# Substitutions in an antibody Fv directed at Enhancer of rudimentary

The target was Enhancer of rudimentary from Mucoromycotina.

Target sequence: MSFHTILLVQPTNGANRTYSDFETIAATLDHVASLFEQKLQRENPRSGQIQYRAEDLFRFIDSYKEFVALVFDQTTQAYLPRDKEWIKDRLLAHFSQQNSAPSKHHNQSQQRQQQNNRSQSGRRW

Starting Fv, numbered sequentially along each chain: VH: EVQLVQSGAEVKKPGSSVKVSCKASGYTFTSYYMHWVRQAPGQGLEWIGEIDPGNGDTKYNQKFKDRATLTVDKSTSTAYMELSSLRSEDTAVYYCARSLAAPFLNQFDVWGQGTLVTVSS VL: DIQMTQSPSSVSASVGDRVTITCKASQSIHMFLAWYQQKPGKSPKLLIYKANTLQSGVPSRFSDSGSGTDFTLTISSLQPEDFATYFCQQYFLLPLTFGGGTKVEIK

Predicted starting complex, target first:
């Protein structure tokens, strides 16, 4: 079932709002993890694997002024806003399966990069 | 089958050090954090720290930061916990336990059998 | 540090009884809660993680409800092998912390 989702983010330091759109909630959650993993990769360029705790990802999300998922609801024909706490709970549910865990970078990172590249065609606000 | 096998019981004098080993088998050693937890007689569980066997990074409970040292030997899939400046209140069973080194899956799914460390004069 | 307050400290029960154990966190731990069972002289054994997920091989009479700060372990029909001490644990934030334990004893 498709839940088209718009991820709206704004960093605390006054940078502009940006958005990305995704065909599913799962793709949106993969992108959220990818944002943080890309930050970690830039900070640790020699690392072959990126490992982190859920706390680290949640602190990353909390560091944003805005971090909202607008999830399309077919009943109301409208996008329902989902806050940081909802996103954190969905990240937990999504990545608690062994085959979906972010630490399996080789195949999962390549798949997420392909999805993120499609989704990263979004626009600034 | 996944196993964590710890070294045998130890009796130590106050002021000395102890080093407990935990040999892992049946899984990819570097894919899991190794944790150390202690339990004084009749008491609850107290987390000492963790080590990432892939890179040697450690995190410690501040209570133990100055006295505990966690290390690994990747070639033997063995983790070590050393506790220095022992006192009688360090008498406890010391456990190693693993957690998957992936976000969201850091529960302790396998524990070692425990190592009794007795500190007495 | 996140304090885990577990109650009661002990409970006397008969085989077949429903037993509930509560665990409260001093701040939100979302669903990063595990329950362990420890029998005398043995190491702890994982029962539940992610606050609601049974570890493989754990009987369905064990369950958990809650999220955030308030969690409840339930044993729906106590069996002789369930007389043990139970610990909750948060694994959201370092240092990892445990509840004080609940000893379930035969009445």
């Amino acid at each position: 079932m498709s839940f088209h989702t718009i991820l709206l983010v704004q960093p605390t330091n006054g940078a502009n709002r940006t958005y990305s759109d995704f065909e599913t909630i799962a793709a949106t959650l993969d992108h959220v993890a990818s944002l943080f993993e890309q930050k970690l990769q830039r900070e640790n360029p020699r690392s072959g694997q990126i490992q982190y705790r859920a706390e680290d990802l949640f602190r990353f999300i909390d560091s944003y002024k805005e971090f909202v998922a607008l999830v399309f609801d077919q009943t109301t024909q409208a996008y329902l806003p989902r806050d940081k706490e909802w996103i954190k709970d969905r990240l937990l549910a999504h990545f608690s399966q062994q085959n979906s865990a972010p630490s399996k970078h080789h195949n999962q990172s390549q798949q997420r990069q392909q999805q993120n590249n499609r989704s990263q065609s979004g626009r600034r606000w | 089958e996944v196993q964590l096998v710890q070294s045998g019981a130890e009796v130590k004098k106050p002021g000395s050090s102890v080093k407990v080993s935990c040999k892992a088998s049946g899984y990819t050693f570097t894919s899991y954090y190794m944790h150390w937890v202690r339990q004084a007689p009749g008491q609850g569980l107290e987390w000492i720290g963790e080590i990432d066997p892939g890179n040697g990074d450690t995190k410690y409970n501040q209570k133990f930061k100055d006295r505990a040292t966690l290390t690994v030997d990747k070639s033997t899939s063995t983790a070590y916990m050393e506790l220095s400046s022992l006192r009688s209140e360090d008498t406890a069973v010391y456990y190693c336990a693993r957690s998957l080194a992936a976000p969201f899956l850091n529960q302790f799914d396998v524990w070692g059998q425990g190592t009794l460390v007795t500190v007495s004069s | 540090d996140i304090q885990m307050t577990q109650s009661p400290s002990s409970v006397s029960a008969s085989v077949g009884d429903r037993v509930t154990i509560t665990c409260k966190a001093s701040q939100s731990i979302h669903m990063f809660l595990a329950w362990y069972q420890q029998k005398p002289g043995k190491s702890p054994k994982l029962l539940i993680y992610k606050a609601n997920t049974l570890q493989s091989g754990v009987p369905s009479r064990f369950s958990d409800s809650g999220s955030g700060t308030d969690f409840t372990l339930t044993i729906s029909s106590l069996q002789p092998e369930d007389f043990a001490t139970y610990f909750c644990q948060q694994y959201f934030l370092l240092p990892l912390t445990f509840g004080g334990g609940t000893k379930v004893e035969i009445k």

All structures and outcomes below were computed by a predictive model rather than measured, and real binding may differ.

## Step 1: heavy Pro103→Tyr, light Leu93→His/Leu94→Asp

The variant with heavy Pro103→Tyr and light Leu93→His/Leu94→Asp was predicted to be a far weaker binder than the starting design, which served as the first reference. Heavy Pro103, in CDR-H3, had rested against target Tyr52 and Pro102, while light Leu93 and Leu94 met target Glu55 and Arg53, respectively. The variant could not be placed reliably. Tyrosine may have been too large for the proline's site, but its effect was not isolated.

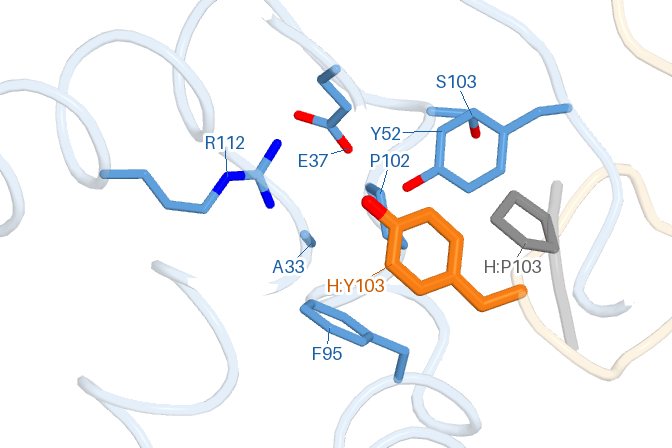
Heavy Pro103→Tyr laid onto the reference pose, with the old side chain gray, the new one orange and target residues, including Tyr52, Phe95 and Pro102, blue. Throughout, dashed lines are the polar contacts of just the one model drawn; the description keeps to bonds found in a majority of the models.

## Step 2: heavy Asp52→Ala, light Met31→Phe/Leu93→Arg

Given heavy Asp52→Ala and light Met31→Phe/Leu93→Arg, the Fv was expected to bind about as strongly as the reference. Light Arg93 formed a salt bridge with target Glu55, light Phe31 reached target Ser96 as well as Leu92, and heavy residue 52 still grazed target Gln51. The pose shifted, separating heavy Leu105 from target Ser96 and light Phe32 from target Phe58. Gains and losses may have cancelled, and the substitutions were not kept.

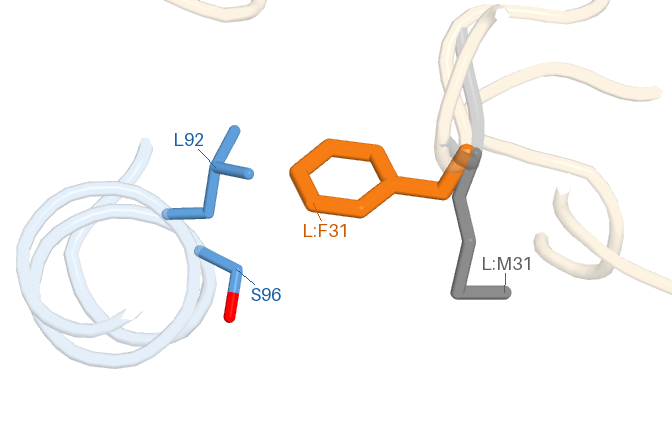
Light Met31→Phe beside target Leu92 and Ser96, with the old binder laid onto the new pose.

## Step 3: light Lys50→Ser/Leu96→Phe

Light Lys50→Ser/Leu96→Phe was predicted to benefit binding. Light Lys50, in CDR-L2, had lain against target Leu92 and Ser96, whereas the serine hydrogen-bonded to Ser96. A small hydroxyl plausibly suited this partly nonpolar helix surface better than a long, charged side chain. Light residue 96 only brushed target Arg53 in either form.

Elsewhere, heavy Pro103 gained a backbone-to-backbone hydrogen bond with target Ala54, and heavy Asn106 gained a hydrogen bond to target Arg53. Both substitutions entered the new reference.

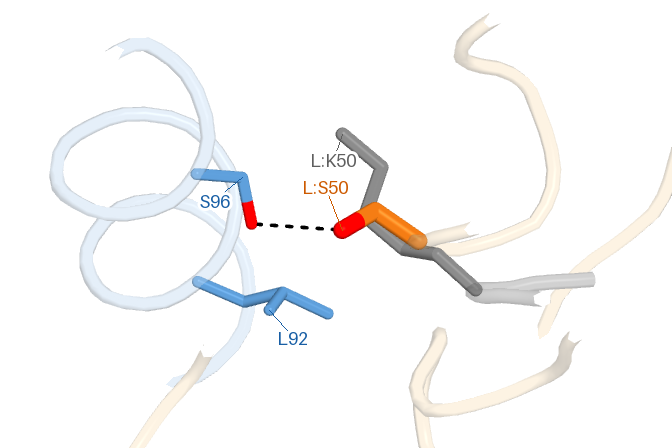
Light Lys50→Ser with target Leu92 and Ser96.

## Step 4: heavy Tyr33→Gln/Glu50→Trp/Ala101→His

With heavy Tyr33→Gln/Glu50→Trp/Ala101→His, predicted binding worsened sharply, and the reference stood. Heavy Glu50 had formed a salt bridge with target Arg53, heavy Ala101 had contacted target Lys104, and heavy Tyr33 had skimmed target Gln51 and Arg53. No dependable pose emerged. Tryptophan cannot replace the charge of glutamate, so loss of the salt bridge was one likely contributor.

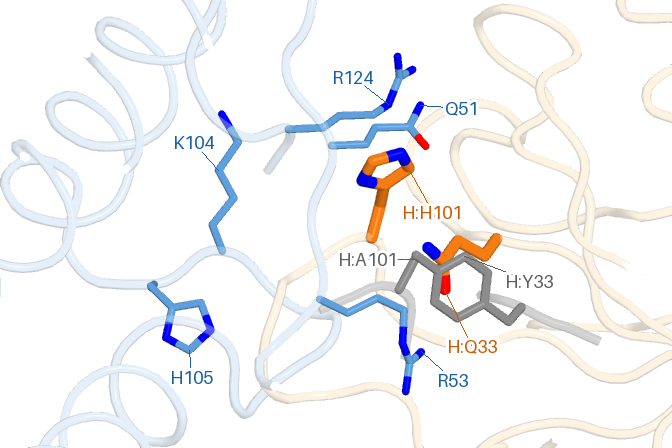
Heavy Ala101→His and Tyr33→Gln with target Gln51, Arg53, Lys104 and His105.

## Step 5: heavy Ser31→Gly, light Thr53→Val

Set against the reference, the heavy Ser31→Gly and light Thr53→Val variant was modelled as an equivalent binder. Neither original residue had a persistent target contact. Heavy Gly31 only just reached target His105, and light Val53 stayed clear, consistent with peripheral roles for both. Neither was retained.

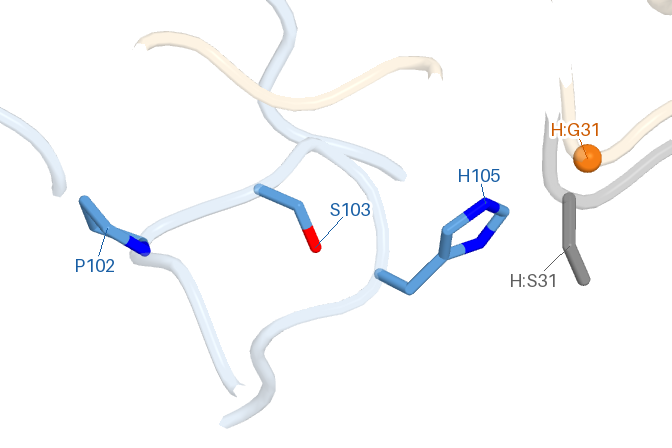
Heavy Ser31→Gly with target Pro102, Ser103 and His105.

## Step 6: heavy Pro103→Phe/Leu105→His, light Phe32→Trp

After heavy Pro103→Phe/Leu105→His and light Phe32→Trp, the Fv was expected to bind far less strongly, and the set was discarded. Heavy Pro103 had fitted against target Tyr52 and Arg53 while bonding to the Ala54 backbone. Heavy Leu105 had met target Ser96, and light Phe32 had covered target Ala54, Phe58 and Leu92. Larger rings may have crowded these sites, although the variant's placement was too uncertain to show this.

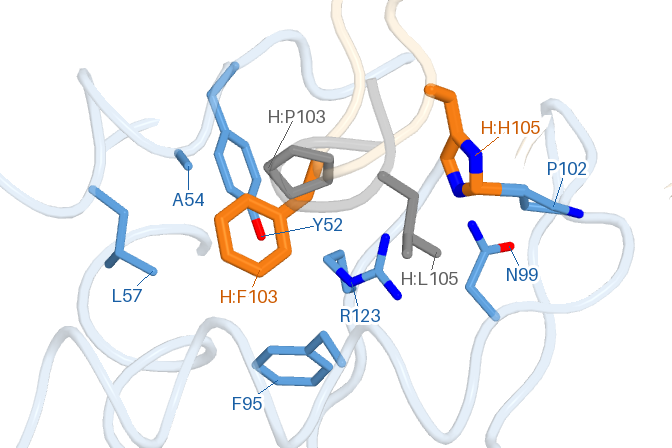
Heavy Pro103→Phe/Leu105→His with target Tyr52, Ala54, Leu57, Phe95 and Asn99.

## Step 7: heavy Asp52→Asn, light Tyr49→Pro

Heavy Asp52→Asn with light Tyr49→Pro was predicted to be neutral and was not adopted. In a shifted pose, heavy Asn52 preserved the aspartate's hydrogen bond to target Gln51 but lost its salt bridge to target Lys104, suggesting that this charge pair mattered little. Light residue 49, in the framework, made no consistent contact before or after.

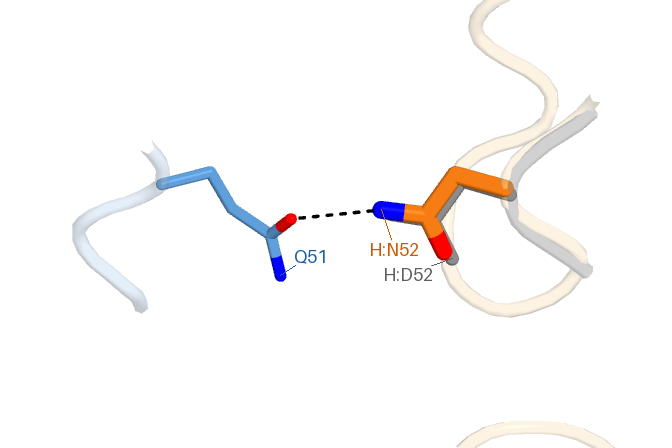
Heavy Asp52→Asn beside target Gln51, with the old binder laid onto the new pose.

## Step 8: heavy Phe104→Ser, light Leu94→Val

Binding with heavy Phe104→Ser and light Leu94→Val was computed to worsen greatly, leaving the reference unchanged. Heavy Phe104 had occupied a hydrophobic patch formed by target Ala54, Leu57, Phe58, Leu91, Leu92 and Phe95, and light Leu94 had flanked target Arg53. The variant had no trustworthy pose. A small polar serine probably could not fill the patch, though shortening light residue 94 may also have contributed.

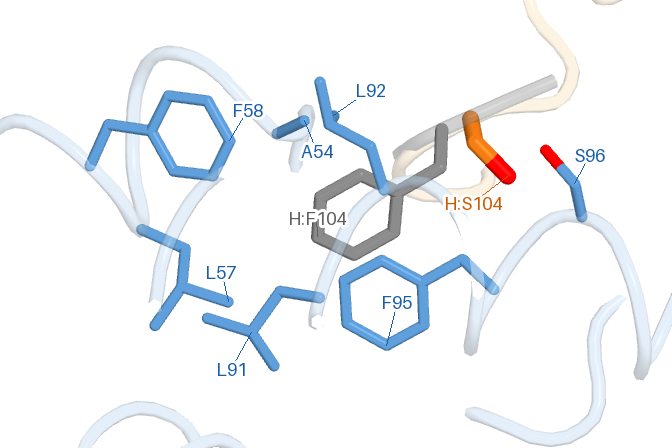
Heavy Phe104→Ser with target Ala54, Leu57, Phe58, Leu91, Leu92 and Phe95.

## Step 9: heavy Tyr33→Met/Ala102→Pro/Leu105→Asn

The heavy Tyr33→Met/Ala102→Pro/Leu105→Asn variant was predicted to be a stronger binder and became the reference. Heavy Pro102 lay against target Gln51 and Arg53, where alanine had made no lasting contact, and may have stiffened CDR-H3. Heavy Asn105 hydrogen-bonded to the backbone of target Phe95, whereas leucine had simply rested on target Ser96. Heavy Met33 gave up the tyrosine's marginal contacts.

Heavy Pro103 also settled against target Ala54, light His30 hydrogen-bonded to target Glu85, and light Met31 reached target Asp89. These gains apparently outweighed the lost hydrogen bond from heavy Asp52 to target Gln51 and the lost contact between heavy Phe104 and target Phe58.

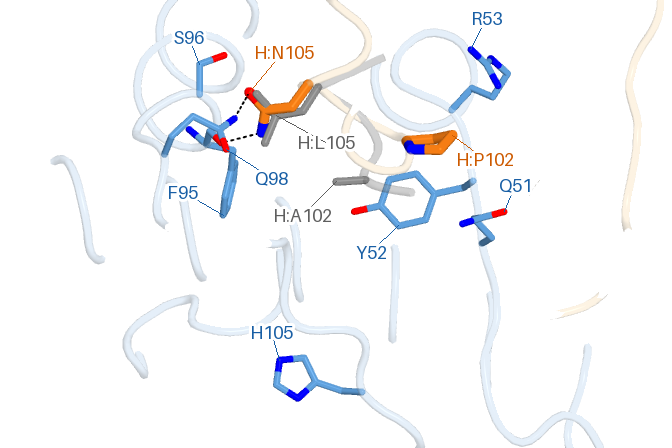
Heavy Leu105→Asn and Ala102→Pro with target Gln51, Arg53, Phe95 and Ser96.

## Step 10: heavy Asn106→Ser, light Phe32→Leu/Leu94→Phe

Carrying heavy Asn106→Ser and light Phe32→Leu/Leu94→Phe, the Fv was expected to bind much less strongly and was set aside. Heavy Ser106 and light Phe94 both maintained their predecessors' interactions with target Arg53. Light Leu32, however, kept only target Leu92, losing Ala54 and Phe58. Heavy Pro103 and Phe104 also lost packing against target Ala54 and Leu91, respectively. Reduced coverage of the hydrophobic patch was a plausible cause.

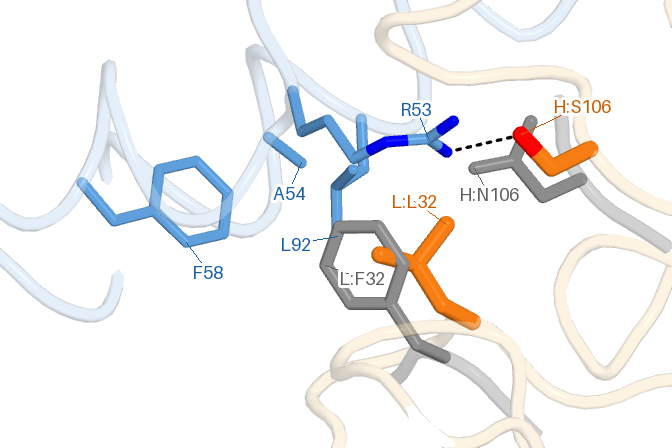
Light Phe32→Leu and heavy Asn106→Ser with target Arg53, Ala54, Phe58 and Leu92.

## Step 11: heavy Tyr32→His/Leu100→His, light Phe96→Tyr

Heavy Tyr32→His/Leu100→His with light Phe96→Tyr was predicted to be beneficial, and all three were carried forward. The added hydroxyl let light Tyr96 hydrogen-bond to target Arg53, which phenylalanine had scarcely reached. Heavy residue 100 moved from target Pro102 to Asn99, a reasonable partner for a polar ring, while heavy His32 lost the tyrosine's bond to the backbone of target Ser100.

In the shifted pose, heavy Asp52 regained its bond to target Gln51, heavy Pro102 left that residue, and heavy Asn106 lost its bond to target Arg53. The gain could not be assigned to one substitution.

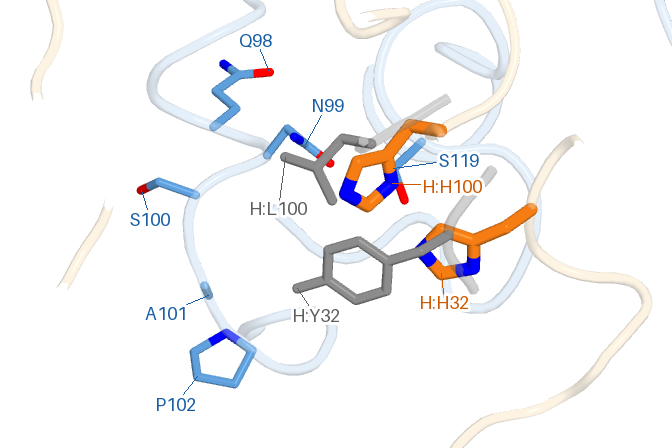
Heavy Leu100→His and Tyr32→His with target Asn99, Ser100 and Pro102.

## Step 12: heavy Pro103→Phe, light His30→Asp/Leu94→Tyr

With heavy Pro103→Phe and light His30→Asp/Leu94→Tyr, predicted binding fell steeply, and none was kept. Heavy Pro103 had contacted target Tyr52, Arg53 and Ala54, and light Leu94 had adjoined that arginine. Light His30 had touched target Phe58 and hydrogen-bonded to target Glu85. The variant lacked a reliable pose, so crowding by the new rings and repulsion between light Asp30 and target Glu85 remained conjectures.

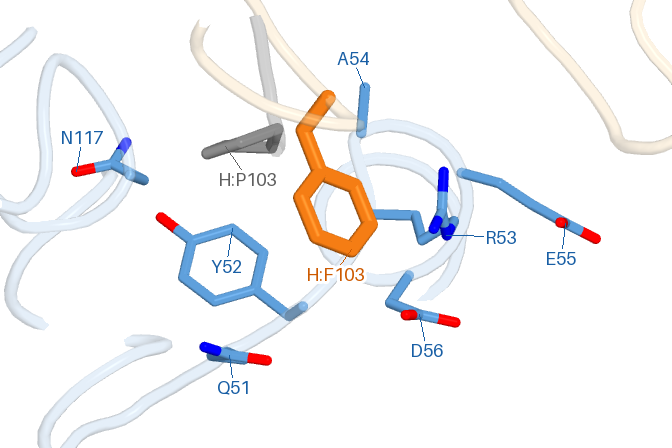
Heavy Pro103→Phe laid onto the reference pose, with target Tyr52, Arg53 and Ala54.

## Step 13: heavy Pro103→Phe/Phe104→Ser

The heavy Pro103→Phe/Phe104→Ser variant was modelled as a far weaker binder and was dropped. It adopted a different pose. Heavy Phe103 left target residues 52–54 for Gln38, Lys39, Arg42 and Phe60, with a backbone hydrogen bond to target Tyr64. Heavy Ser104 lay by target Pro11 and Thr18, away from the hydrophobic patch. The original proline–phenylalanine pair therefore appeared to anchor the Fv.

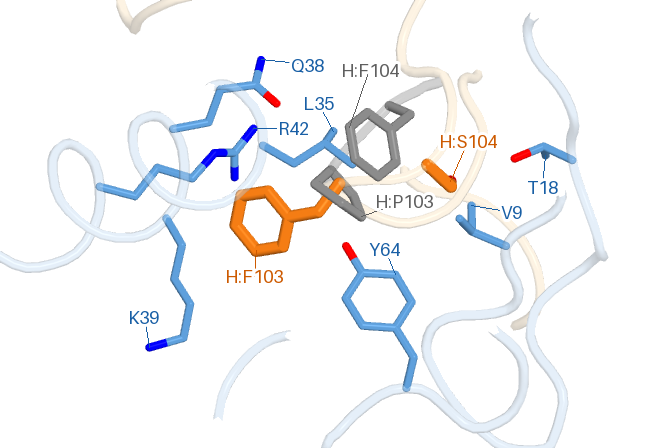
Heavy Pro103→Phe/Phe104→Ser with target Thr18, Gln38, Lys39, Arg42 and Tyr64, the old binder laid onto the new pose.

## Step 14: heavy Asn105→Pro, light Phe32→Tyr/Phe92→Met

Altered by heavy Asn105→Pro and light Phe32→Tyr/Phe92→Met, the Fv was expected to bind far more weakly, so the reference remained. No credible complex was obtained. Proline lacks the hydrogen-bond donors of heavy Asn105, which had engaged the backbone of target Phe95. Light Phe32 and Phe92 had both covered target Ala54 and Phe58, where adding a hydroxyl or removing a ring may also have been costly.

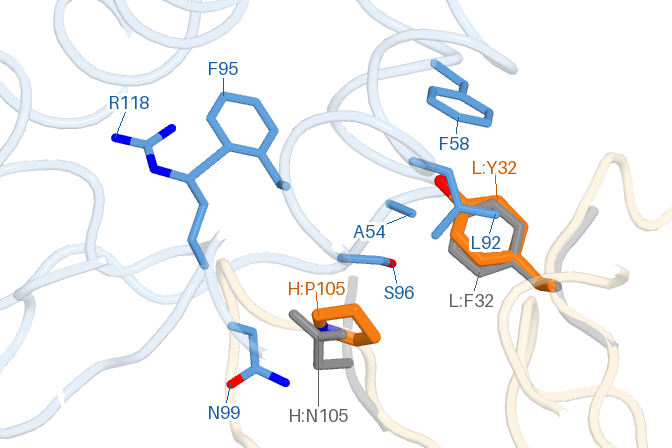
Light Phe32→Tyr and heavy Asn105→Pro laid onto the reference pose, with target Ala54, Phe58, Leu92, Phe95 and Ser96.

## Step 15: heavy His100→Glu/Pro102→Leu/Pro103→Ile

Heavy His100→Glu/Pro102→Leu/Pro103→Ile was predicted to be highly detrimental and was not retained. Heavy Glu100 and Leu102 disengaged from target Asn99 and Arg53, respectively, and heavy Ile103 kept only target Tyr52. As the pose shifted, heavy Phe104 traded target Leu57 for Phe58, and heavy Asn105 lost its bond to target Phe95. Removing both prolines may have loosened the loop conformation supporting these contacts.

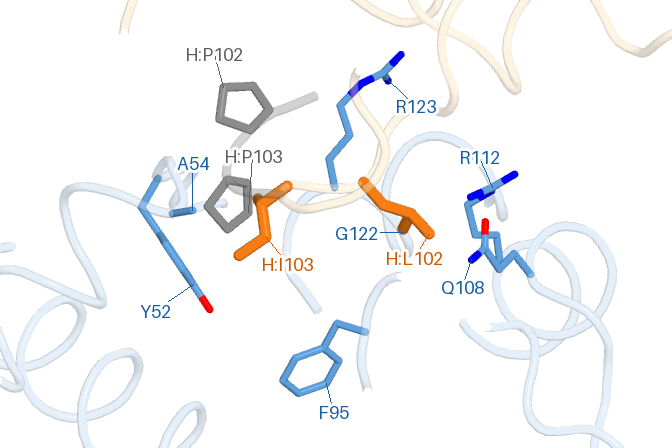
Heavy Pro103→Ile and Pro102→Leu with target Tyr52, Ala54 and Phe95.

## Step 16: heavy Asn55→Leu, light His30→Trp/Ser50→Gln

Binding with heavy Asn55→Leu and light His30→Trp/Ser50→Gln was computed to be far worse, and the set was discarded. Light Trp30 spread across target Phe58, Glu85, Lys88 and Asp89 but lost the hydrogen bond to Glu85. Light Gln50 still bonded to target Ser96 but left Leu92, and heavy residue 55 remained marginal. Heavy His100, Pro103 and Phe104 lost target Asn99, Ala54 and Leu57, respectively, in a shifted pose, suggesting that extra light-chain bulk displaced CDR-H3.

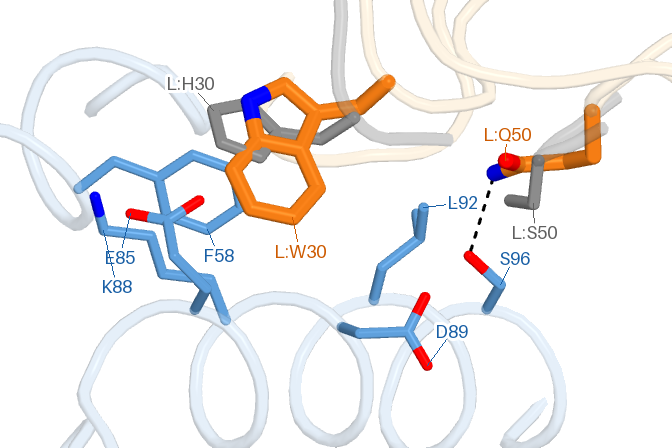
Light His30→Trp/Ser50→Gln with target Phe58, Glu85, Lys88, Asp89, Leu92 and Ser96.

## Step 17: heavy Ala101→Thr, light Phe32→Leu/Leu94→Asp

The heavy Ala101→Thr and light Phe32→Leu/Leu94→Asp variant was a weaker predicted binder than the reference and was not adopted. Light Asp94 added a salt bridge to target Arg53, and heavy Thr101 grazed target Ala101. As in step 10, light Leu32 lost target Ala54 and Phe58. Heavy Pro102 also left target Arg53, and light His30 lost its bond to target Glu85. The new charge pair apparently did not compensate.

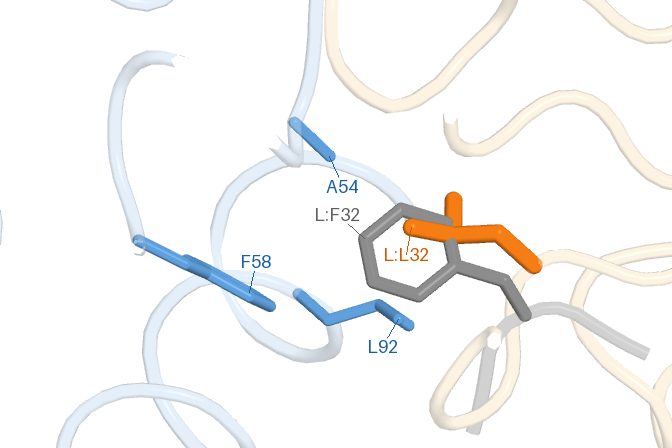
Light Phe32→Leu with target Ala54, Phe58 and Leu92.

## Final design

The step 11 variant was the best overall and was predicted to bind far better than the start. It carried heavy Tyr32→His/Tyr33→Met/Leu100→His/Ala102→Pro/Leu105→Asn and light Lys50→Ser/Leu96→Tyr.

Final Fv: VH: EVQLVQSGAEVKKPGSSVKVSCKASGYTFTSHMMHWVRQAPGQGLEWIGEIDPGNGDTKYNQKFKDRATLTVDKSTSTAYMELSSLRSEDTAVYYCARSHAPPFNNQFDVWGQGTLVTVSS VL: DIQMTQSPSSVSASVGDRVTITCKASQSIHMFLAWYQQKPGKSPKLLIYSANTLQSGVPSRFSDSGSGTDFTLTISSLQPEDFATYFCQQYFLLPYTFGGGTKVEIK

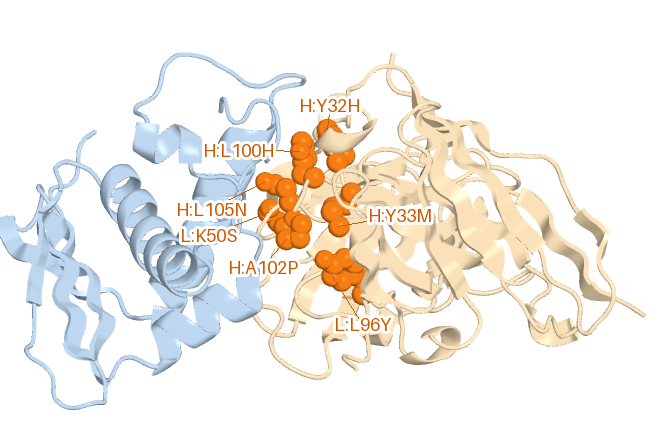
The final complex, with the target pale blue, the binder pale orange and side chains differing from the start as orange spheres.

## What the predictions favored

The predictions favored aromatic coverage of the target's hydrophobic helical patch. Heavy Phe104 met target Ala54, Leu57, Leu91, Leu92 and Phe95, while light Phe32 and Phe92 covered target Ala54 and Phe58. Beside them, compact, rigid prolines at heavy 102 and 103 fitted target residues 52–54.

Around this core, the favored side chains were polar. Heavy Glu50 and light Tyr96 engaged target Arg53, and heavy Asn105 bonded to the backbone of target Phe95. Light Ser50 and His30 bonded to target Ser96 and Glu85, respectively.

Because substitutions came in groups, individual preferences remained inferences. The predictions disfavored sets that replaced heavy Glu50, Pro103 or Phe104, altered light Phe32 or Leu94, or enlarged light residues 30 and 50 together. Variants that added a salt bridge at the rim while losing aromatic contact with target Phe58 brought no predicted gain.